Biochemist: What surface of the target does this antibody Fv cover?

Structural biologist: It covers a patch of loops, short helices and strand on ThiS, the bacterial thiamine biosynthesis protein, where prolines and aliphatic side chains lie among charged ones. All the structures and outcomes here are computed predictions, judged at the interface, rather than measurements.

Biochemist: The target sequence is MPTLRINGETRDAPTPLAIDALLVHLGRDPSLPGVAVAVGDRVVPRSLWPTTEVADGDHVEIITASQGG

The starting Fv is VH: EVQLVESGGALVQPGRSLRLSCAASGFFSSFLNLHWVRQAPGKGLEWVSGIRSAGDYTGYADSVKGRFTISRDNAKNSLYLQVNSLRAEDTALYYCVKPPSLVISRSGDLKFTYYWGQGTLVTVSS VL: DIVMTQFPLSLPVTPGEPASISCRSSQSLLDSEGYSFLDWYLQKPGQSPQLLIYLASNRASGVPDRFSGSGSGTDFTLKISRVEAEDVGVYYCMQSLEPTTFGQGTRLEIK

The two are predicted to dock like this:
Amino acid sequence: MPTLRINGETRDAPTPLAIDALLVHLGRDPSLPGVAVAVGDRVVPRSLWPTTEVADGDHVEIITASQGG
Amino acid sequence: EVQLVESGGALVQPGRSLRLSCAASGFFSSFLNLHWVRQAPGKGLEWVSGIRSAGDYTGYADSVKGRFTISRDNAKNSLYLQVNSLRAEDTALYYCVKPPSLVISRSGDLKFTYYWGQGTLVTVSS
Amino acid sequence: DIVMTQFPLSLPVTPGEPASISCRSSQSLLDSEGYSFLDWYLQKPGQSPQLLIYLASNRASGVPDRFSGSGSGTDFTLKISRVEAEDVGVYYCMQSLEPTTFGQGTRLEIK
């Protein structure tokens, strides 16, 4: 079973899949603002999410920007 | 080894319908973005339709909207194109395509994946 | 749809000489991050297309370094520094920013 490490937690994921599809898989809407994604040490711009794939064992960071209190 | 194999092309009369199939083999199968691209004999490449990996979004070229329907069966690792109301202008070799994608390796190296099938021939002739 | 225009459409080349193919889009292919969504393919006789250049300038794996891509926005160029016999075929530019469209193709032949 393929897995990813997402924000430090190991999760089952049907890799390979594009980053926008990953976000949908995680219950998120990739069209909403305020989200940044990194694979390994590389930040992936939103414009490349549909064409950048994550693979088995990748380390993914998903960062949600806050507007403050 | 990853392969895309198309089938279902035939010689048919105008106004008829066909269902084109693409079988994906190998380990990549169920969540990739896939396209149909066609090439008329002696002519250039024309994108026809695409489907996103989850099956949620589909797109069509203006020349085929309303006549062609793309679909996917993830359990069978198969992509389909229902081609209705065929016209002479639809005569072409139809390719199943996984478009280029970037993969960031753990070493940080950039790799690209893409796949094209061999095509299935549709001939529309009176 | 974004119209992709290639020139020349026919390109006879003497082996060992450079070649240059131009591609122009009817709309900018730049995204908000500065990437140009333009790929180059080569279709050799009797074969399926193979990717040469990804995102205007990135050479695909296994593609010889005599191939290079440049340009941004609406104007793009594929260069071959020294043409070899194996480079014969039809070259296509393709945009992937909007519903995908291809240029008409440039047929490269050895003269």

Numbering runs sequentially along each chain. Antibody residues carry VH or VL, and the rest belong to ThiS. How do the two meet?

Structural biologist: CDR-H3 lies along Thr51 to Glu53 and reaches Val39 and Arg42. CDR-H1 meets Pro14 and Leu17, CDR-H2 meets Asp20, and CDR-L1 covers Pro45, Ser47 and Leu48.

Biochemist: What happens with VH Lys98Tyr/VL Tyr35Phe?

Structural biologist: Predicted binding is greatly reduced. Originally, VH Lys98 forms a salt bridge with Glu53, and VL Tyr35 rests against Pro45 and Leu48. The candidate cannot be placed reliably, so its contacts are unknown. Losing the positive charge beside Glu53 is a plausible cause, but the replacements come together. The starting design remains the current lead.

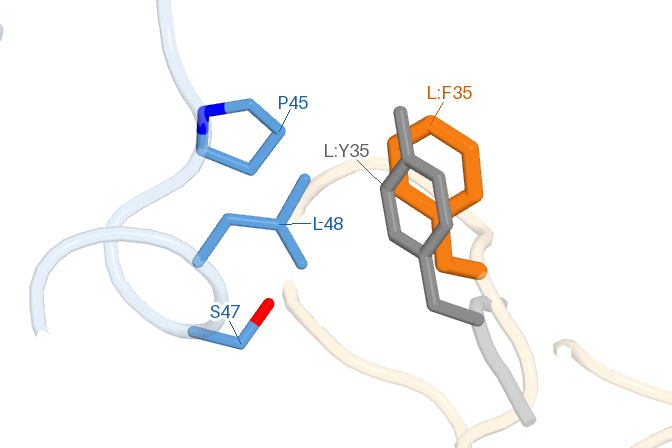
VL Tyr35Phe near Pro45, Ser47 and Leu48, with the old side chain gray, the new one orange and target residues blue. Throughout, dashed lines are the polar contacts of just the one model drawn; the description keeps to bonds found in a majority of the models.

Biochemist: And VH Phe31Tyr alone?

Structural biologist: It is predicted to be beneficial and gives us a new current lead. Either ring packs against Pro14 and Leu17, while VH Ser29 and VH Leu32 now also meet Pro16. The added hydroxyl has no evident partner, so I infer that CDR-H1 settles more closely onto this proline-rich loop.

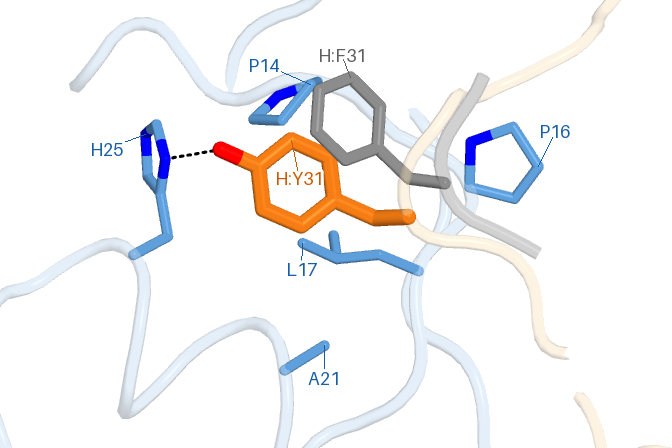
VH Phe31Tyr with Pro14, Pro16, Leu17, Ala21 and His25.

Biochemist: How does VH Ser29Leu/VL Tyr35Lys compare with that?

Structural biologist: It is predicted to bind more weakly and is set aside. VH Ser29 hydrogen-bonds to the backbone of Pro14 and Pro16, and VL Tyr35 covers Pro45 and Leu48, whereas neither new residue keeps a stable contact. Leucine lacks a hydroxyl, and lysine is a poor substitute for a ring on a nonpolar patch. Either could matter, and new CDR-H1 contacts with Leu17, Ala18 and Glu53 do not compensate.

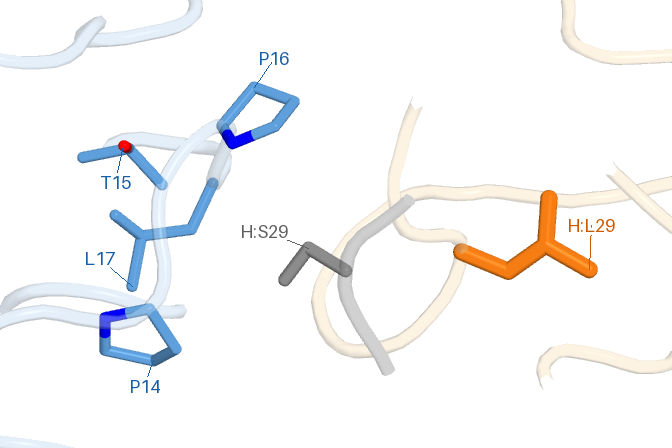
VH Ser29Leu with Pro14, Thr15, Pro16 and Leu17.

Biochemist: What about VH Leu102Val/Ile104Val?

Structural biologist: Predicted binding is weaker, so the current lead stands. VH Val102 keeps the backbone hydrogen bonds to Thr51 and Glu53 but loses the packing on Thr52. VH Val104 only grazes Arg42, where isoleucine lies against both Val39 and Arg42. Each side chain is a carbon shorter, which probably leaves the fit loose.

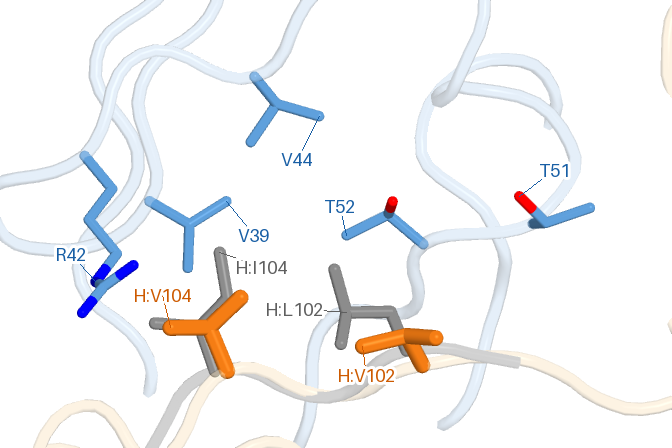
VH Leu102Val/Ile104Val with Val39, Arg42, Val44, Thr51 and Thr52.

Biochemist: And VH Ala54Leu/Leu102Ile?

Structural biologist: Predicted binding is improved, and both replacements enter the current lead. VH Ala54 sits against Asp20 and Ala21, while the longer leucine reaches Val24, a suitably hydrophobic partner. VH Ile102 preserves both the backbone pairing and the Thr52 contact. The reach to Val24 is the visible difference, though neither replacement is tested alone.

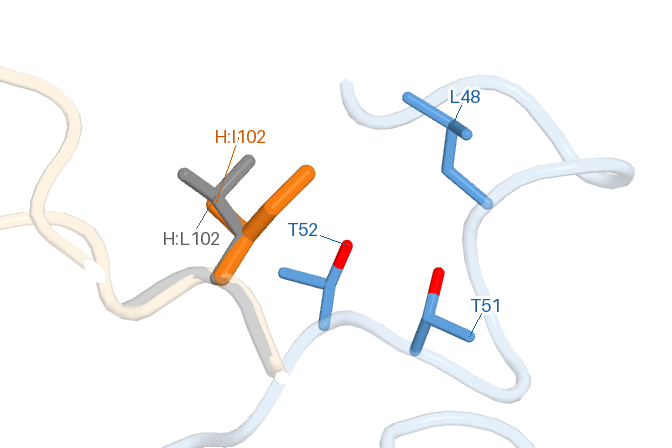
VH Leu102Ile with Leu48, Thr51 and Thr52.

Biochemist: What does VH Ser53Gly/Thr113Ser do?

Structural biologist: This candidate is predicted to bind more tightly and becomes the current lead. VH Ser53 only brushes Ala21, and glycine makes no lasting contact. At VH position 113, threonine and serine alike just skim Glu53. The contacts do not explain the gain.

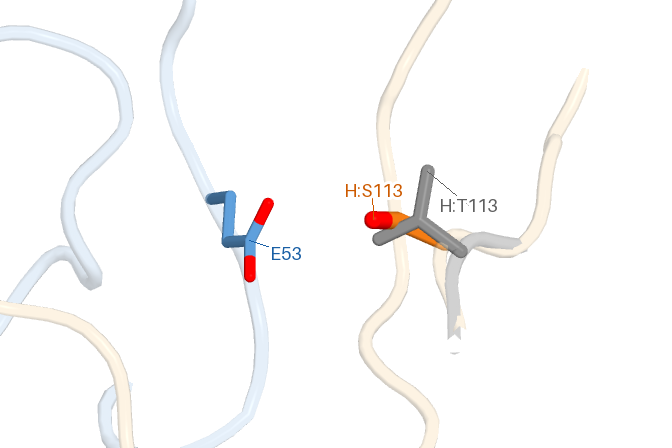
VH Thr113Ser with Glu53.

Biochemist: How does VH Leu32Ile/Val103Arg fare?

Structural biologist: The pair is predicted to be harmful and is dropped. VH Leu32 packs against Pro16 and Glu53, which isoleucine scarcely reaches. VH Val103 hardly meets Glu53, whereas arginine lies along Glu53 and Ala55 and forms a salt bridge with Asp58. That looks attractive, but an exposed salt bridge may not repay the cost of desolvating and ordering a long side chain.

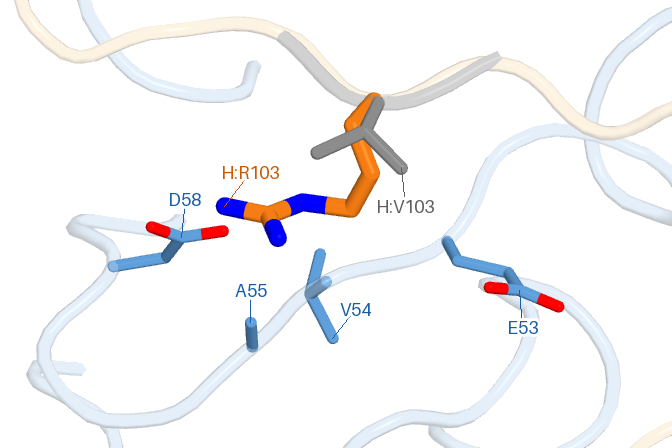
VH Val103Arg with Glu53, Val54, Ala55 and Asp58.

Biochemist: And VH Leu32Arg/Ile104Ser?

Structural biologist: Predicted binding is much weaker, and neither is kept. VH Arg32 stays on Pro16 and turns the Glu53 contact into a salt bridge. VH Ser104 gains a backbone hydrogen bond with Glu53 but gives up the packing on Val39 and Arg42. VH Ile102 also loses Thr52, and VH Gly108 loses its backbone hydrogen bond to Arg42. I infer that the new polar contacts cannot make up for a loosened CDR-H3.

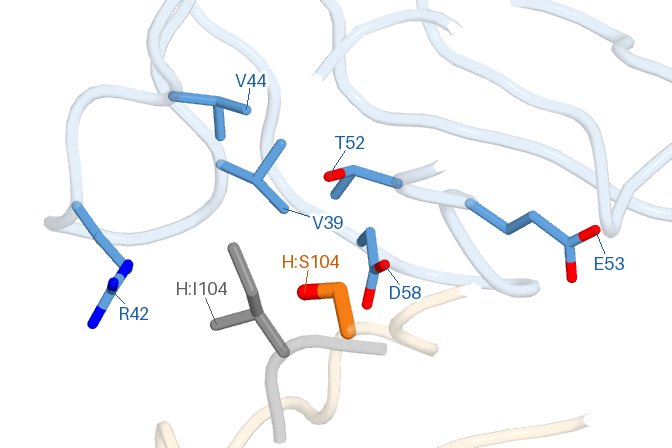
VH Ile104Ser with Val39, Arg42, Val44, Thr52, Glu53 and Asp58.

Biochemist: What about VH Leu32Ile/Ser101Ala?

Structural biologist: Predicted binding is essentially unchanged, so the current lead stays. VH Ile32 holds Pro16 but not Glu53. VH Ala101 still packs against Glu53, without the serine's hydrogen bond. Since VH Leu32Ile is tolerated here, VH Val103Arg becomes the likelier cause of the earlier decline.

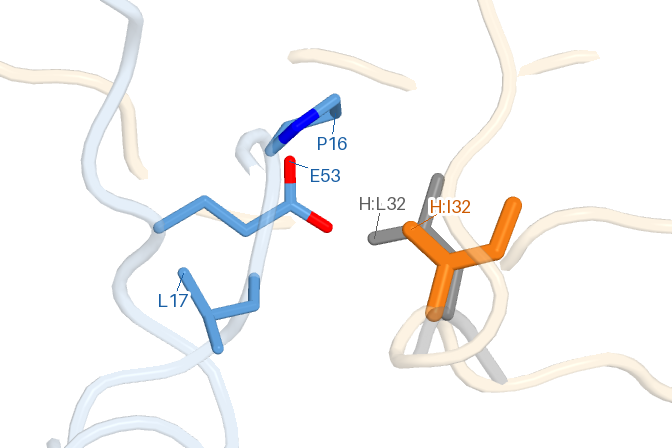
VH Leu32Ile with Pro16, Leu17 and Glu53.

Biochemist: And VH Ser101Ala by itself?

Structural biologist: It is predicted to be neutral and is not adopted. Again the packing on Glu53 survives and the hydrogen bond goes. That bond seems dispensable, perhaps because the carboxylate still has VH Lys98 and water as partners.

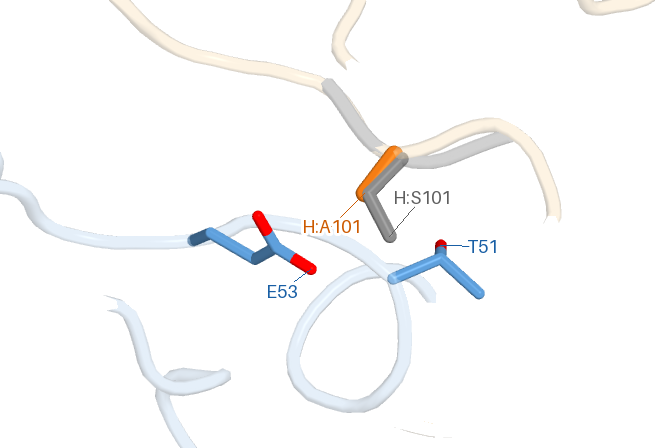
VH Ser101Ala with Thr51 and Glu53.

Biochemist: What comes of VH Ile104Thr/Arg106Tyr?

Structural biologist: It is predicted to be strongly deleterious and is discarded. VH Thr104 keeps Val39 but loses Arg42. VH Arg106 hydrogen-bonds to the Gly57 backbone, while tyrosine finds no stable partner. VH Gly108 and VH Leu110 also let go of Arg42, and VH Ile102 leaves Thr52. The loop's hold seems to weaken broadly, though I cannot divide the blame.

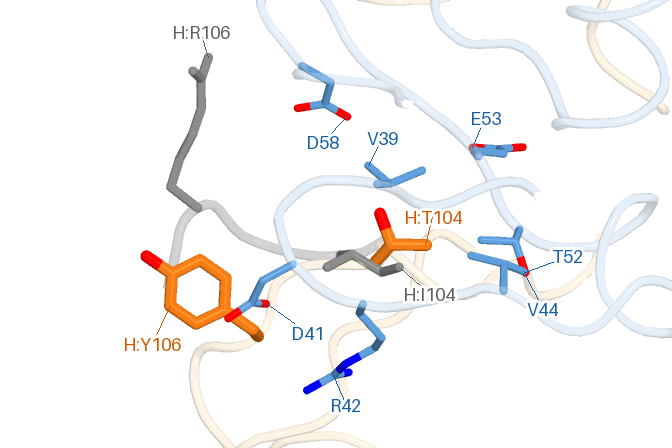
VH Ile104Thr/Arg106Tyr with Val39, Asp41, Arg42, Val44, Thr52, Glu53 and Asp58.

Biochemist: And VH Ser113Gly?

Structural biologist: Predicted binding is reduced, so serine stays. It only skims Glu53, and glycine makes no stable contact. So faint a contact explains little. Glycine may instead make the base of CDR-H3 too flexible, as serine and threonine would not.

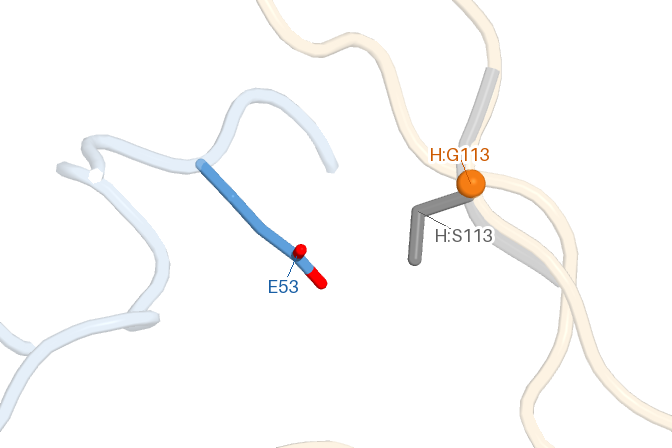
VH Ser113Gly with Glu53.

Biochemist: How about VH Ser29Asp/Ile102Tyr?

Structural biologist: The candidate is predicted to bind far more weakly and goes no further. VH Asp29 touches Pro14 but loses the serine's hydrogen bonds, as a carboxylate cannot donate to backbone carbonyls. VH Tyr102 retains the backbone pairing and the Thr52 contact, yet VL Tyr35 comes off Pro45. The bulky ring may crowd its surroundings, or the new charge may be unwelcome.

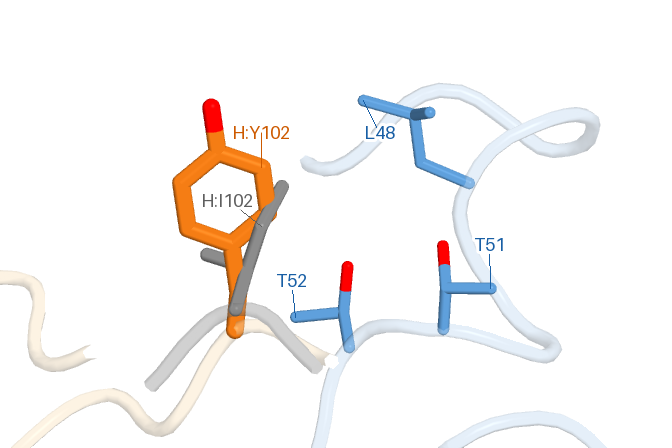
VH Ile102Tyr with Leu48, Thr51 and Thr52.

Biochemist: What about VH Ser29Pro/VL Glu33Gly?

Structural biologist: Together they are predicted to be harmless, with no gain to carry forward. VH Pro29 gives up the serine's contacts with Pro14 and Pro16, and VL Gly33 gives up the glutamate's packing on Pro45 and Ser47. Meanwhile VH Phe27 meets Pro16, VH Leu32 meets Leu17 and VH Val103 meets Glu53, which may compensate. Lost hydrogen bonds alone are therefore unlikely to explain the other results at VH position 29.

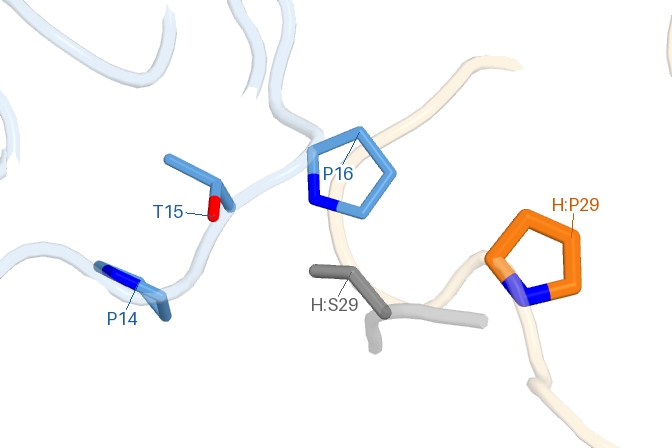
VH Ser29Pro with Pro14, Thr15 and Pro16.

Biochemist: And VH Phe27Gly/Ile104Phe?

Structural biologist: Predicted binding is weaker, and the current lead holds. VH position 27 only grazes Pro16 with either residue. VH Phe104 keeps Val39 and Arg42 and adds Thr52, but VH Leu110 loses Arg42. The ring may displace its neighbour, although glycine could also unsettle CDR-H1.

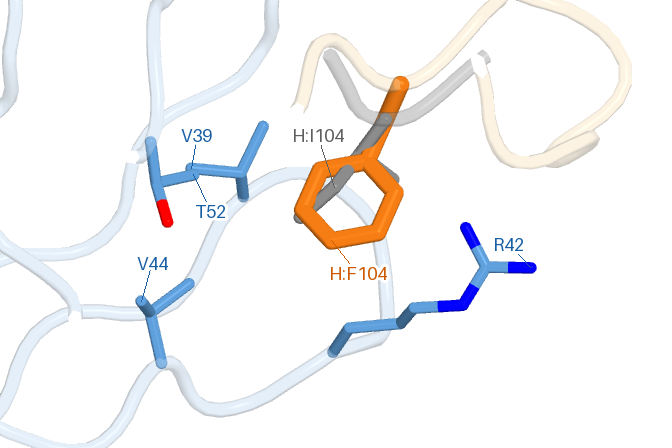
VH Ile104Phe with Val39, Arg42, Val44 and Thr52.

Biochemist: What does VH Ile104Phe/VL Tyr35Phe give?

Structural biologist: This pair is predicted to be deleterious and is not kept. VH Phe104 again adds Thr52 while VH Leu110 loses Arg42, which strengthens the suspicion of crowding. VL Phe35 covers Pro45 and Leu48 just as tyrosine does, though VL Asp31 no longer packs against Ser47. That preserved ring contact also points toward VH Lys98Tyr as the main trouble in the first candidate.

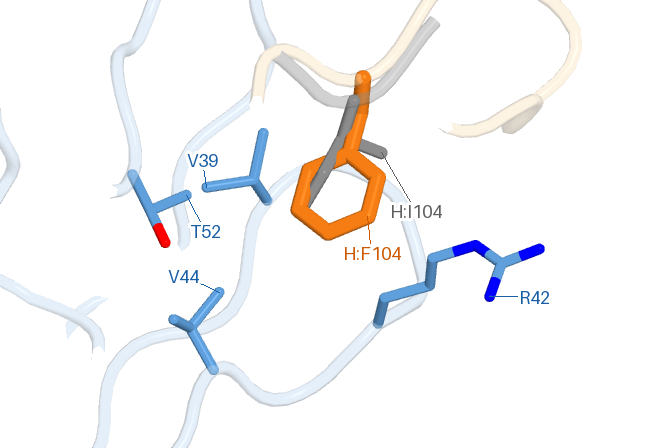
VH Ile104Phe with Val39, Arg42, Val44 and Thr52.

Biochemist: Which design comes out best overall?

Structural biologist: The one carrying VH Phe31Tyr/Ser53Gly/Ala54Leu/Leu102Ile/Thr113Ser, with VL unaltered. Its predicted binding is much stronger than at the start, and its interface is modelled with confidence.

Its sequence is VH: EVQLVESGGALVQPGRSLRLSCAASGFFSSYLNLHWVRQAPGKGLEWVSGIRGLGDYTGYADSVKGRFTISRDNAKNSLYLQVNSLRAEDTALYYCVKPPSIVISRSGDLKFSYYWGQGTLVTVSS VL: DIVMTQFPLSLPVTPGEPASISCRSSQSLLDSEGYSFLDWYLQKPGQSPQLLIYLASNRASGVPDRFSGSGSGTDFTLKISRVEAEDVGVYYCMQSLEPTTFGQGTRLEIK

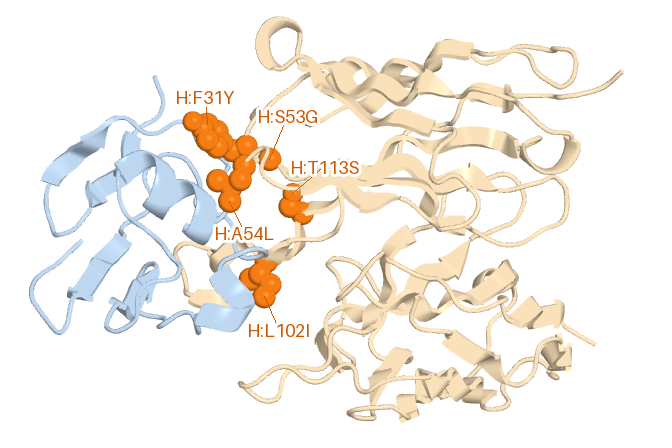
The whole final complex, with ThiS pale blue, the Fv pale orange and the side chains that differ from the start as orange spheres.

Biochemist: So what does ThiS want from a binder?

Structural biologist: The predictions favor a CDR-H3 that pairs its backbone with Thr51 and Glu53 and carries well-fitted aliphatic side chains: isoleucine or leucine at VH 102 against Thr52, isoleucine at VH 104 against Val39 and Arg42, and VH Leu110 on Arg42. They favor keeping VH Lys98 beside Glu53 and VH Arg106 at the Gly57 backbone. Around that core, they favor VH Tyr31 over Pro14 and Leu17, an aliphatic VH 32 on Pro16, VH Leu54 reaching Val24, and an aromatic VL 35 over Pro45 and Leu48. VH 101 accepts serine or alanine.

They disfavor glycine at VH 113 and, on evidence from paired replacements, smaller, polar or aromatic residues at VH 104, valine or tyrosine at VH 102, and leucine or aspartate at VH 29. Arginines that add salt bridges bring no predicted gain in the pairs tested, so the predictions favor close nonpolar fit over extra charge.